Substitutions in a minibinder against a FliG domain-containing protein

The target was the flagellar motor switch protein FliG C-terminal domain-containing protein from Chloroflexota.

Target sequence: MIASFPARSMNSVNTAAPVQPAISDGLSRVFAAAVVSRQFRDMLLKDPREALQKGYLGETFLLTPEEKLLIASIHADSLSELAKQVYGLLSHAD

Starting binder: DKLLELIEILDEEIGFISEEPRDEAEREATRLFEGSHTLRAFYGRLYVILSALYRYYKRQGDNRRLVRRLRRMARLARELYREAA

Structure prediction before any mutation:
């Protein structure tokens, strides 16, 4: 019963490896847009709901409702403060 | 990770980046990617903008710290672009 077996599963075709992104592709696009555009960055910090609605170059970020609420709930004075709070909240696993 | 580092550097330097070279670099990047919304395209625009700012301030020659930090940001953007592919 306690003998070691070589647990080989040669017929396992499961390629869905666990993915632990720090943030989603949508959030990455929001921050990338905020880095490239002072106008978008300033609007994101002042009125995040408006910024996400207007987007950058007509680009939608494909954020979930939860992600939109997360950004809208943070009042940061700088882009790095906003980003740190987003990263912190997501890695804290609320 | 690399994006957060890039953002932190930007916040430290943003007050030293003049609006005119930034706006010109943004216009250049817009033309190159034609409204693509992929993560790779966003990082490509980021790289183009930071590289243009790097070249601008390198030619000015009056803020060597900013030149060095823009080069670092551009490298981070290049790595992010490659990882998104």
């Amino acid at each position: 019963m306690i003998a070691s077996f070589p647990a080989r599963s040669m017929n396992s075709v499961n390629t869905a490896a666990p993915v632990q992104p720090a943030i989603s592709d949508g959030l990455s696009r929001v921050f990338a847009a905020a880095v490239v555009s002072r106008q978008f960055r300033d609007m994101l910090l002042k009125d995040p709901r408006e910024a996400l609605q207007k987007g950058y170059l007509g680009e939608t970020f494909l954020l979930t409702p939860e992600e939109k609420l997360l950004i809208a709930s943070i009042h940061a004075d700088s882009l790095s403060e906003l980003a740190k709070q987003v990263y912190g909240l997501l890695s804290h696993a609320d | 990770d690399k994006l957060l580092e890039l953002i932190e550097i930007l916040d430290e330097e943003i007050g030293f980046i003049s609006e005119e070279p930034r706006d010109e670099a943004e216009r250049e990047a817009t033309r190159l990617f034609e409204g693509s919304h992929t993560l790779r395209a966003f990082y490509g625009r980021l790289y183009v903008i930071l590289s243009a700012l790097y070249r601008y301030y390198k030619r000015q020659g009056d803020n060597r710290r900013l030149v060095r930090r823009l080069r670092r940001m551009a490298r981070l953007a290049r790595e992010l672009y490659r990882e998104a592919a």

All structures and effects on binding described here came from a prediction model, not from experiments.

Round 1 tried E26D in the binder's second helix, where E26 lay against target S37 and hydrogen-bonded to both S37 and Y56. The variant ranked worse than its parent, the starting design. D26 made neither bond and only grazed target V36. Aspartate has the same charge as glutamate but is one carbon shorter, so the likely problem was reach.

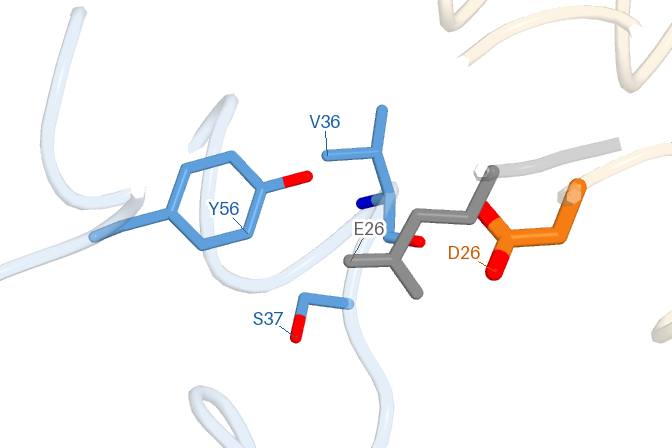
E26D near target V36, S37 and Y56, with the old side chain in gray, the new one in orange and target residues in blue. Throughout, dashed lines are the polar contacts of just the one model drawn; the description keeps to bonds found in a majority of the models.

In round 2, L3F replaced a first-helix leucine that rested on target S28. Binding was predicted to be weaker. The ring settled against target F31, A32 and V35, while binder I7 lost its contacts with target F31 and A83. The larger side chain may have gained its packing at a neighbor's expense.

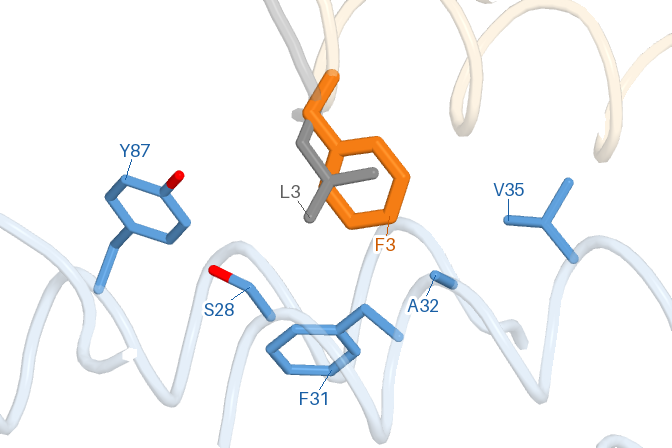
L3F among target S28, F31, A32, V35 and Y87.

Round 3 made E26G, removing the side chain that bonded to target S37 and Y56. This was expected to hurt. G26 had no stable contact, and binder D11 lost its hydrogen bond to target S78. New contacts from binder I7 to target V35 and from binder T30 to target Y56 apparently did not compensate. Glycine may also have loosened the helix.

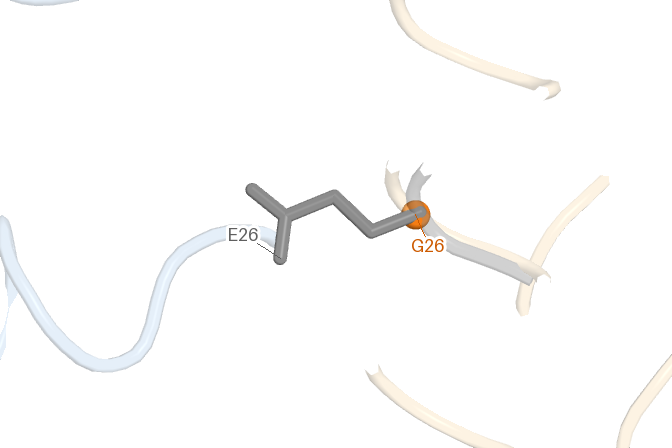
E26G, with the old binder superimposed on the new pose.

Round 4 reversed a charge with E19R in the second helix, where E19 formed a salt bridge with target R38. The ranking hardly moved, and the parent was kept. R19 put a positive charge near R38, and binder I7 picked up target V35. Since an attraction could be swapped for a repulsion so cheaply, the salt bridge probably contributed little.

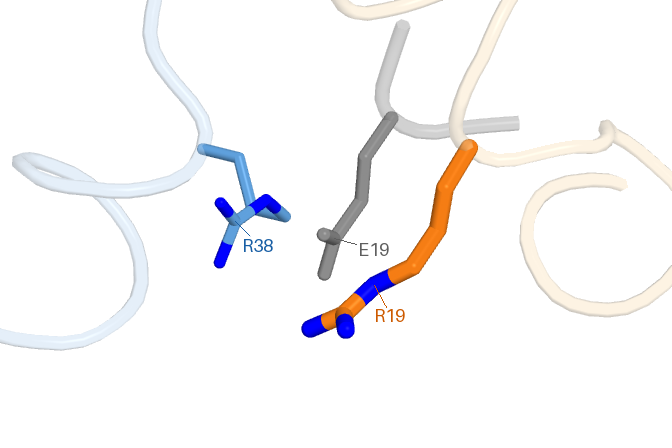
E19R beside target R38.

L3H, in round 5, put histidine in place of the leucine that touched target S28. By the model, this variant was far less likely to bind. It could not be placed reliably on the target, so there were no new contacts to interpret. A rigid, polar ring may be a poor substitute for leucine so near the hydrophobic target F31.

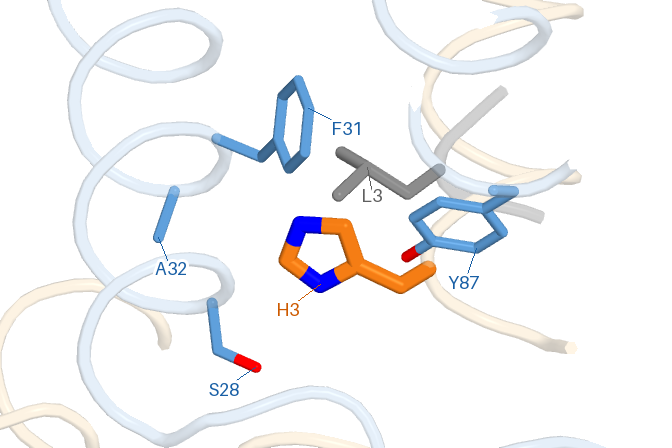
L3H with target S28, F31, A32 and Y87.

Round 6 tested D11L in the first helix, where the aspartate hydrogen-bonded to target S78 and S80. It ranked far worse, and the model found no dependable binding arrangement. Leucine is branched much like aspartate, but its side chain cannot accept hydrogen bonds, which suggests that the two serines needed a polar partner.

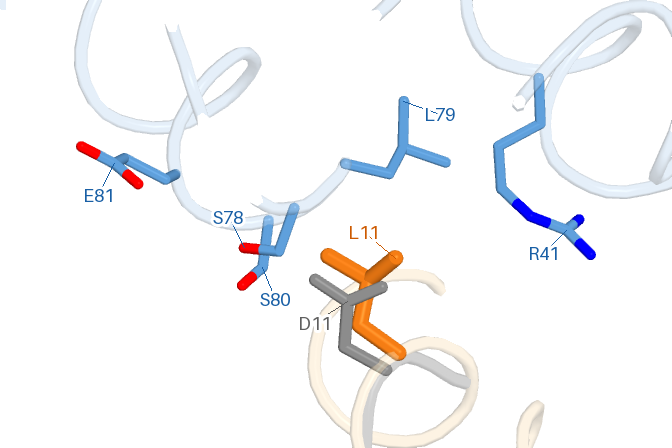
D11L overlaid on the earlier design's pose, near target R41, S78, L79 and S80.

Round 7 changed the binder leucine next to target S28 to threonine, L3T. The substitution was predicted to be harmful. T3 merely brushed target F31 and Y87, and three other binder-to-target contacts disappeared: I7 to A83, D11 to S78 and E26 to S37. A short, polar residue here may have changed how the whole binder sat.

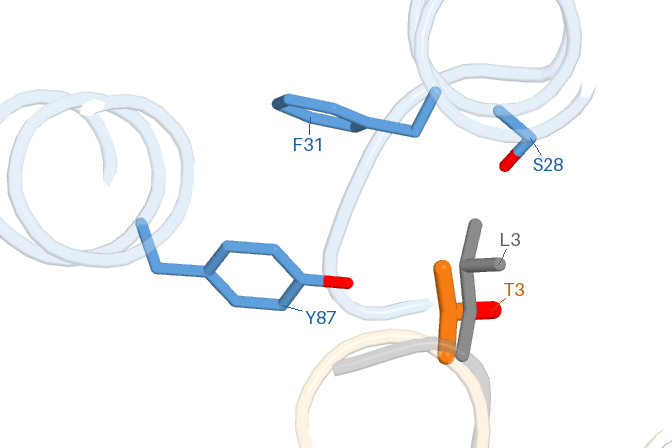
L3T alongside target S28, F31 and Y87.

In round 8, E19P replaced the glutamate that paired with target R38. The variant ranked better and became the parent. P19 made only glancing contact with R38, so the contacts did not explain the gain. Proline restricts the backbone and may have steadied this part of the second helix. As in round 4, the salt bridge seemed dispensable.

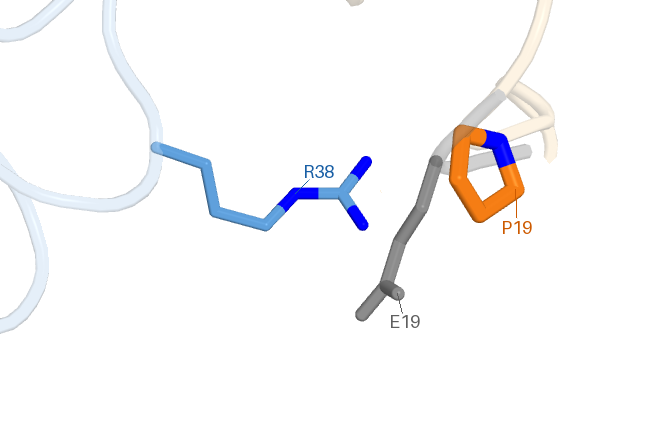
E19P next to target R38.

Round 9 moved to the third helix with L39I, at a leucine lying across target D25, S28 and R29. The model predicted weaker binding than for the new parent. I39 kept S28 and R29 but lost D25, although binder F42 gained contact with target E59. Isoleucine branches closer to the backbone than leucine, so shape probably mattered here.

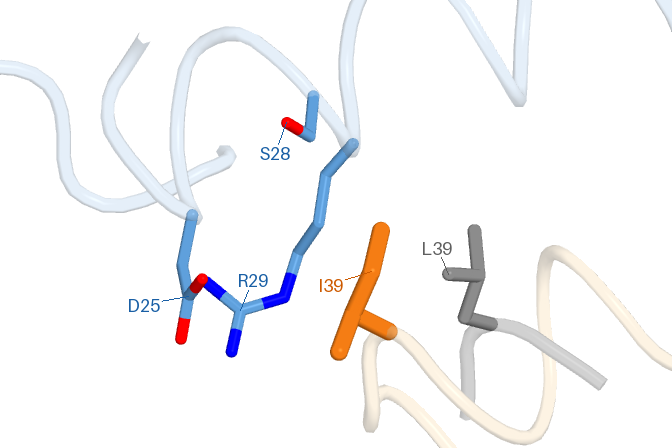
L39I against target D25, S28 and R29.

Round 10 made I49V, trimming one carbon from a third-helix residue that touched target V36. This variant was predicted to bind far more tightly, and V49 was carried forward with P19. V49 still met V36. Elsewhere, binder D11 gained a salt bridge to target R41, and binder P19 and R45 settled onto target R38 and L57, respectively. The smaller side chain may have let the binder seat more closely.

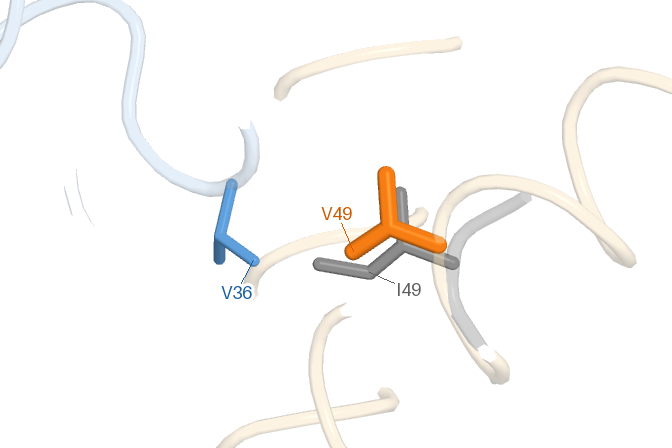
I49V facing target V36.

T30N, in round 11, altered a second-helix threonine that leaned on target L57. It was predicted to be harmless but no improvement, and it was not kept. N30 retained L57 and added a hydrogen bond to target Y56. Such a bond often replaces one to water, which could explain the lack of a net gain.

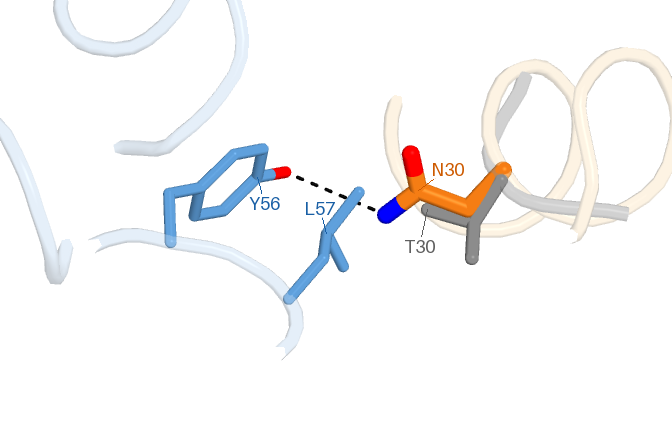
T30N with target Y56 and L57.

Round 12 tried L39A, shortening the leucine that spanned target D25, S28 and R29. The variant ranked worse. Alanine touched only D25, and a new hydrogen bond from binder Y43 to target S28 did not make up the difference. Together with L39I, this suggested that the site favored both the size and the shape of leucine.

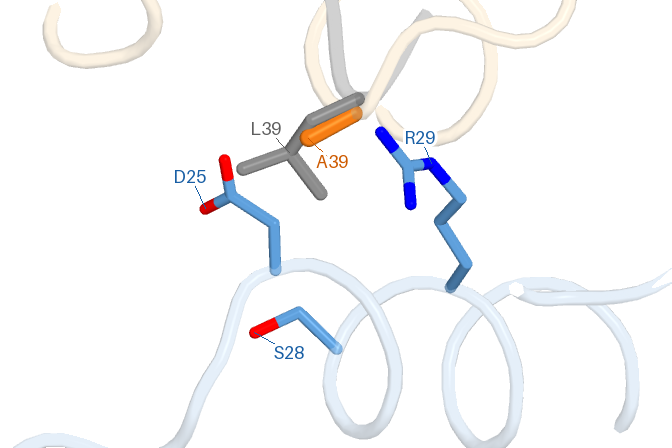
L39A near target D25, S28 and R29.

In round 13, L6F enlarged a first-helix residue that sat against target V35. Predicted binding became far weaker, and no trustworthy placement emerged. Binder L10 and L46 also surrounded V35 in the parent, so there may have been too little room for an aromatic ring, hydrophobic though it was.

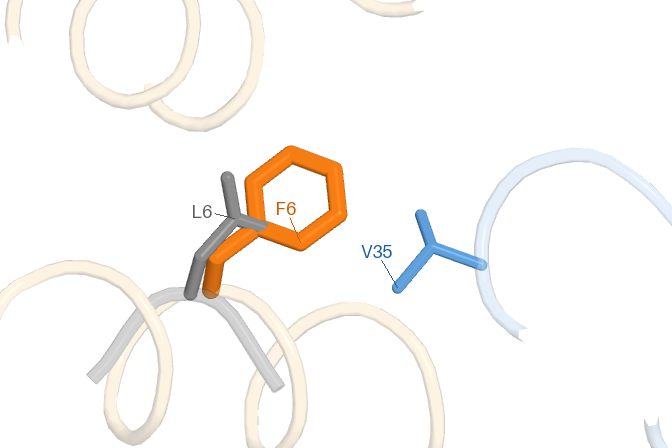
L6F beside target V35.

Round 14 combined L3R and E8V in the first helix. L3 had touched target S28, and E8 had formed a salt bridge with target K84. Together they were expected to hurt. R3 hydrogen-bonded to target S28 and the backbone of target I23, whereas V8 only skimmed target S80 and K84. Losing the leucine, the salt bridge or both could have outweighed the new bonds, but neither substitution was tested alone.

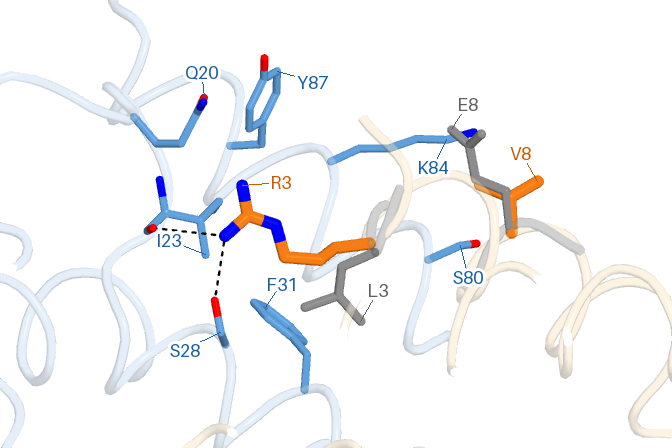
L3R and E8V, with target residues including I23, S28, S80 and K84.

Round 15 paired R22P with L39I. In the second helix, R22 hydrogen-bonded to the backbone of target V35 and lay on target R38, close to the like charge of target R41. L39 covered target D25, S28 and R29. The pair ranked far worse. I39 kept all those partners, but P22 made no lasting contact, and binder D11 lost its salt bridge to R41. L39I alone had cost less in an earlier parent, so proline probably added to the damage by removing contacts or distorting the helix.

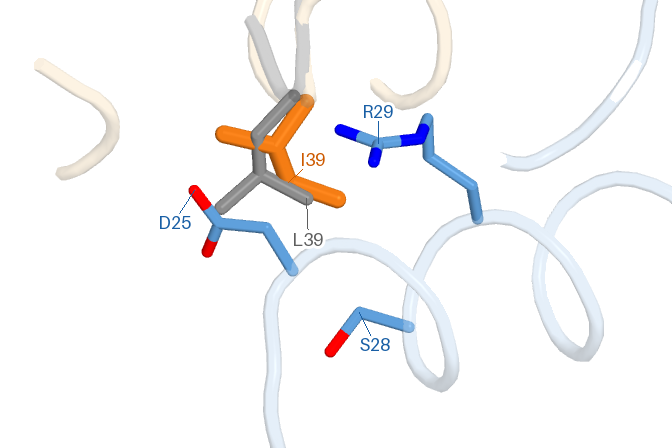
L39I with target D25, S28 and R29, the old binder superimposed on the new pose.

Round 16 introduced Y43H in the third helix, where the tyrosine rested on target A32. Predicted binding was about the same, and the parent stayed. H43 made only faint contact with target S28 and A32, and binder L39 slipped off target R29. The tyrosine's packing therefore seemed to be a minor part of the interface.

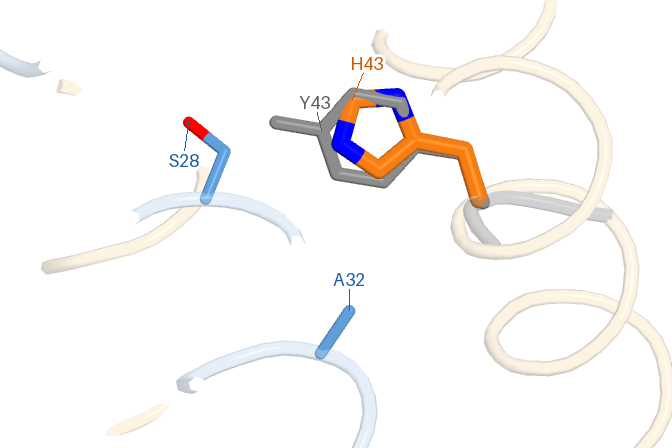
Y43H near target S28 and A32.

F42D, in round 17, replaced a third-helix ring that contacted target R29, A32, A33, E59 and F61. The variant ranked level with the parent and was not adopted. D42 touched only R29, forming a salt bridge with it. Either that charge pair offset the lost packing, or the ring had contributed less than its broad footprint suggested.

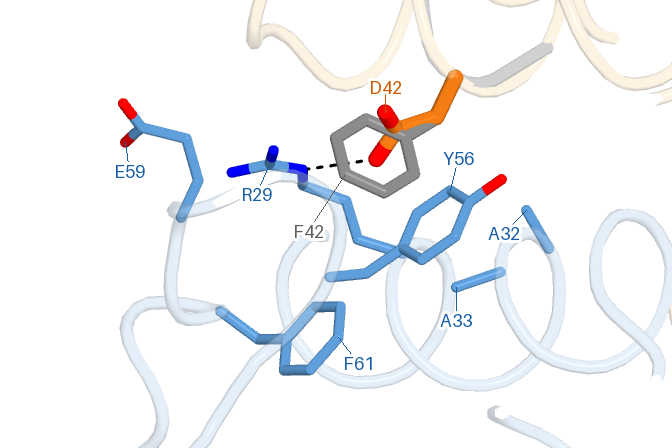
F42D among target R29, A32, A33, E59 and F61.

Round 18 made L6R and H37F together. L6 lay against target V35, while H37, in a binder loop, touched target E59 and hydrogen-bonded through its backbone to target R29. The model judged binding far less likely and gave no reliable arrangement of the complex. Placing a long, charged side chain against V35 was a plausible cause, especially after L6F, but the effect of H37F could not be separated.

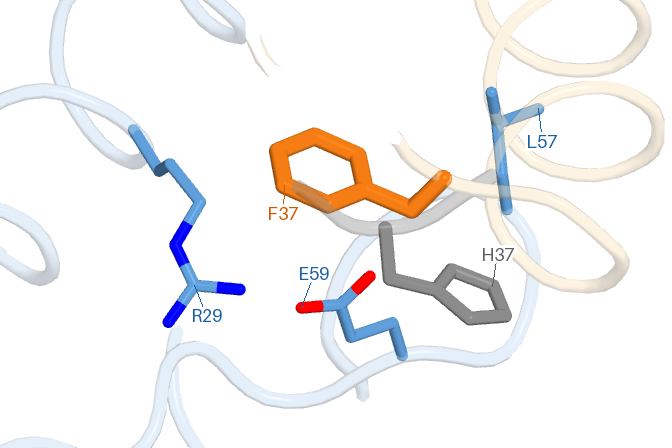
H37F overlaid on the earlier design's pose, with target R29, L57 and E59.

Round 19 joined R22Y with F42S. R22 had bonded to the backbone of target V35 beside target R38 and R41, and F42 had covered target R29, A32, A33, E59 and F61. The combination was predicted to help and became the parent. Y22 kept the backbone bond, lay against V35 and R38, and hydrogen-bonded to R41. S42 touched only R29. Binder H37 gained contact with target L57, while binder D11 lost its salt bridge to R41. Tyrosine may have preserved arginine's reach while removing a repulsion, though neither substitution could be credited alone.

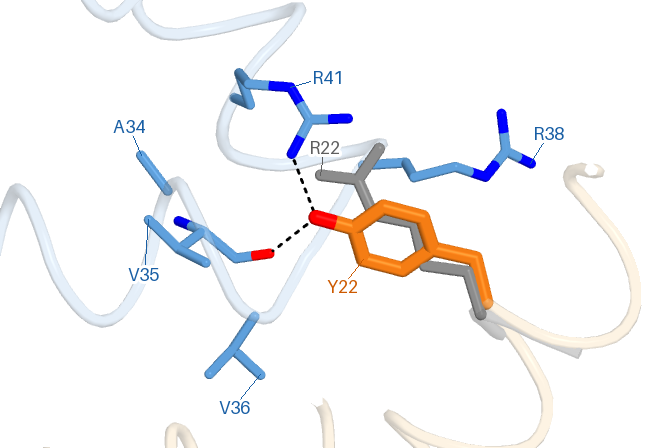
R22Y with target A34, V35, V36, R38 and R41.

That variant was the best design overall. It carried E19P, R22Y, F42S and I49V, and it ranked far better than the start, with a confidently predicted interface.

Final binder: DKLLELIEILDEEIGFISPEPYDEAEREATRLFEGSHTLRASYGRLYVVLSALYRYYKRQGDNRRLVRRLRRMARLARELYREAA

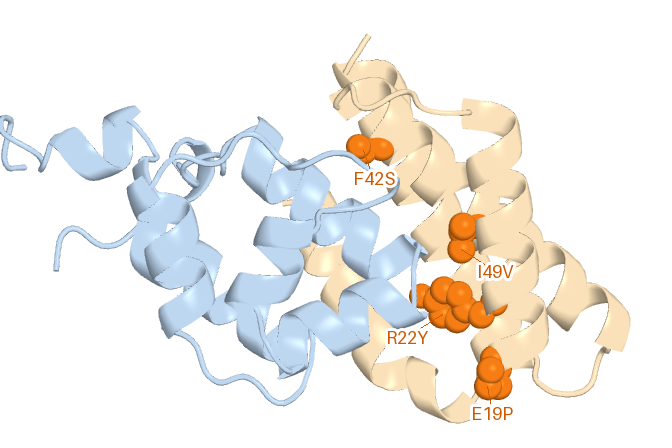
The whole final complex, with the target in pale blue, the binder in pale orange and side chains that differ from the start as orange spheres.

Against this target, the predictions favored a hydrophobic center built from modestly sized aliphatic side chains. Binder L6, L10 and L46 gathered around target V35, and binder L4 and I7 together covered target F31, L79, A83 and Y87. Valine suited binder position 49, opposite target V36, much better than isoleucine did. Leucine beat every alternative tried at binder positions 3, 6 and 39, so rings or charges at the first two, and shorter or differently branched residues at 3 and 39, looked best avoided.

Around that center, the predictions favored polar groups with enough reach: aspartate at binder position 11 for target S78 and S80, and glutamate at 26 for target S37 and Y56. Shortening E26 or making D11 hydrophobic was costly. Near target R38 and R41, the best design had proline at binder position 19 and an uncharged, hydrogen-bonding tyrosine at 22, the latter tested only alongside S42, whereas the variant with proline at 22 fared badly. Binder positions 30, 42 and 43 tolerated the changes tried, and extra contacts alone were no guarantee of tighter predicted binding.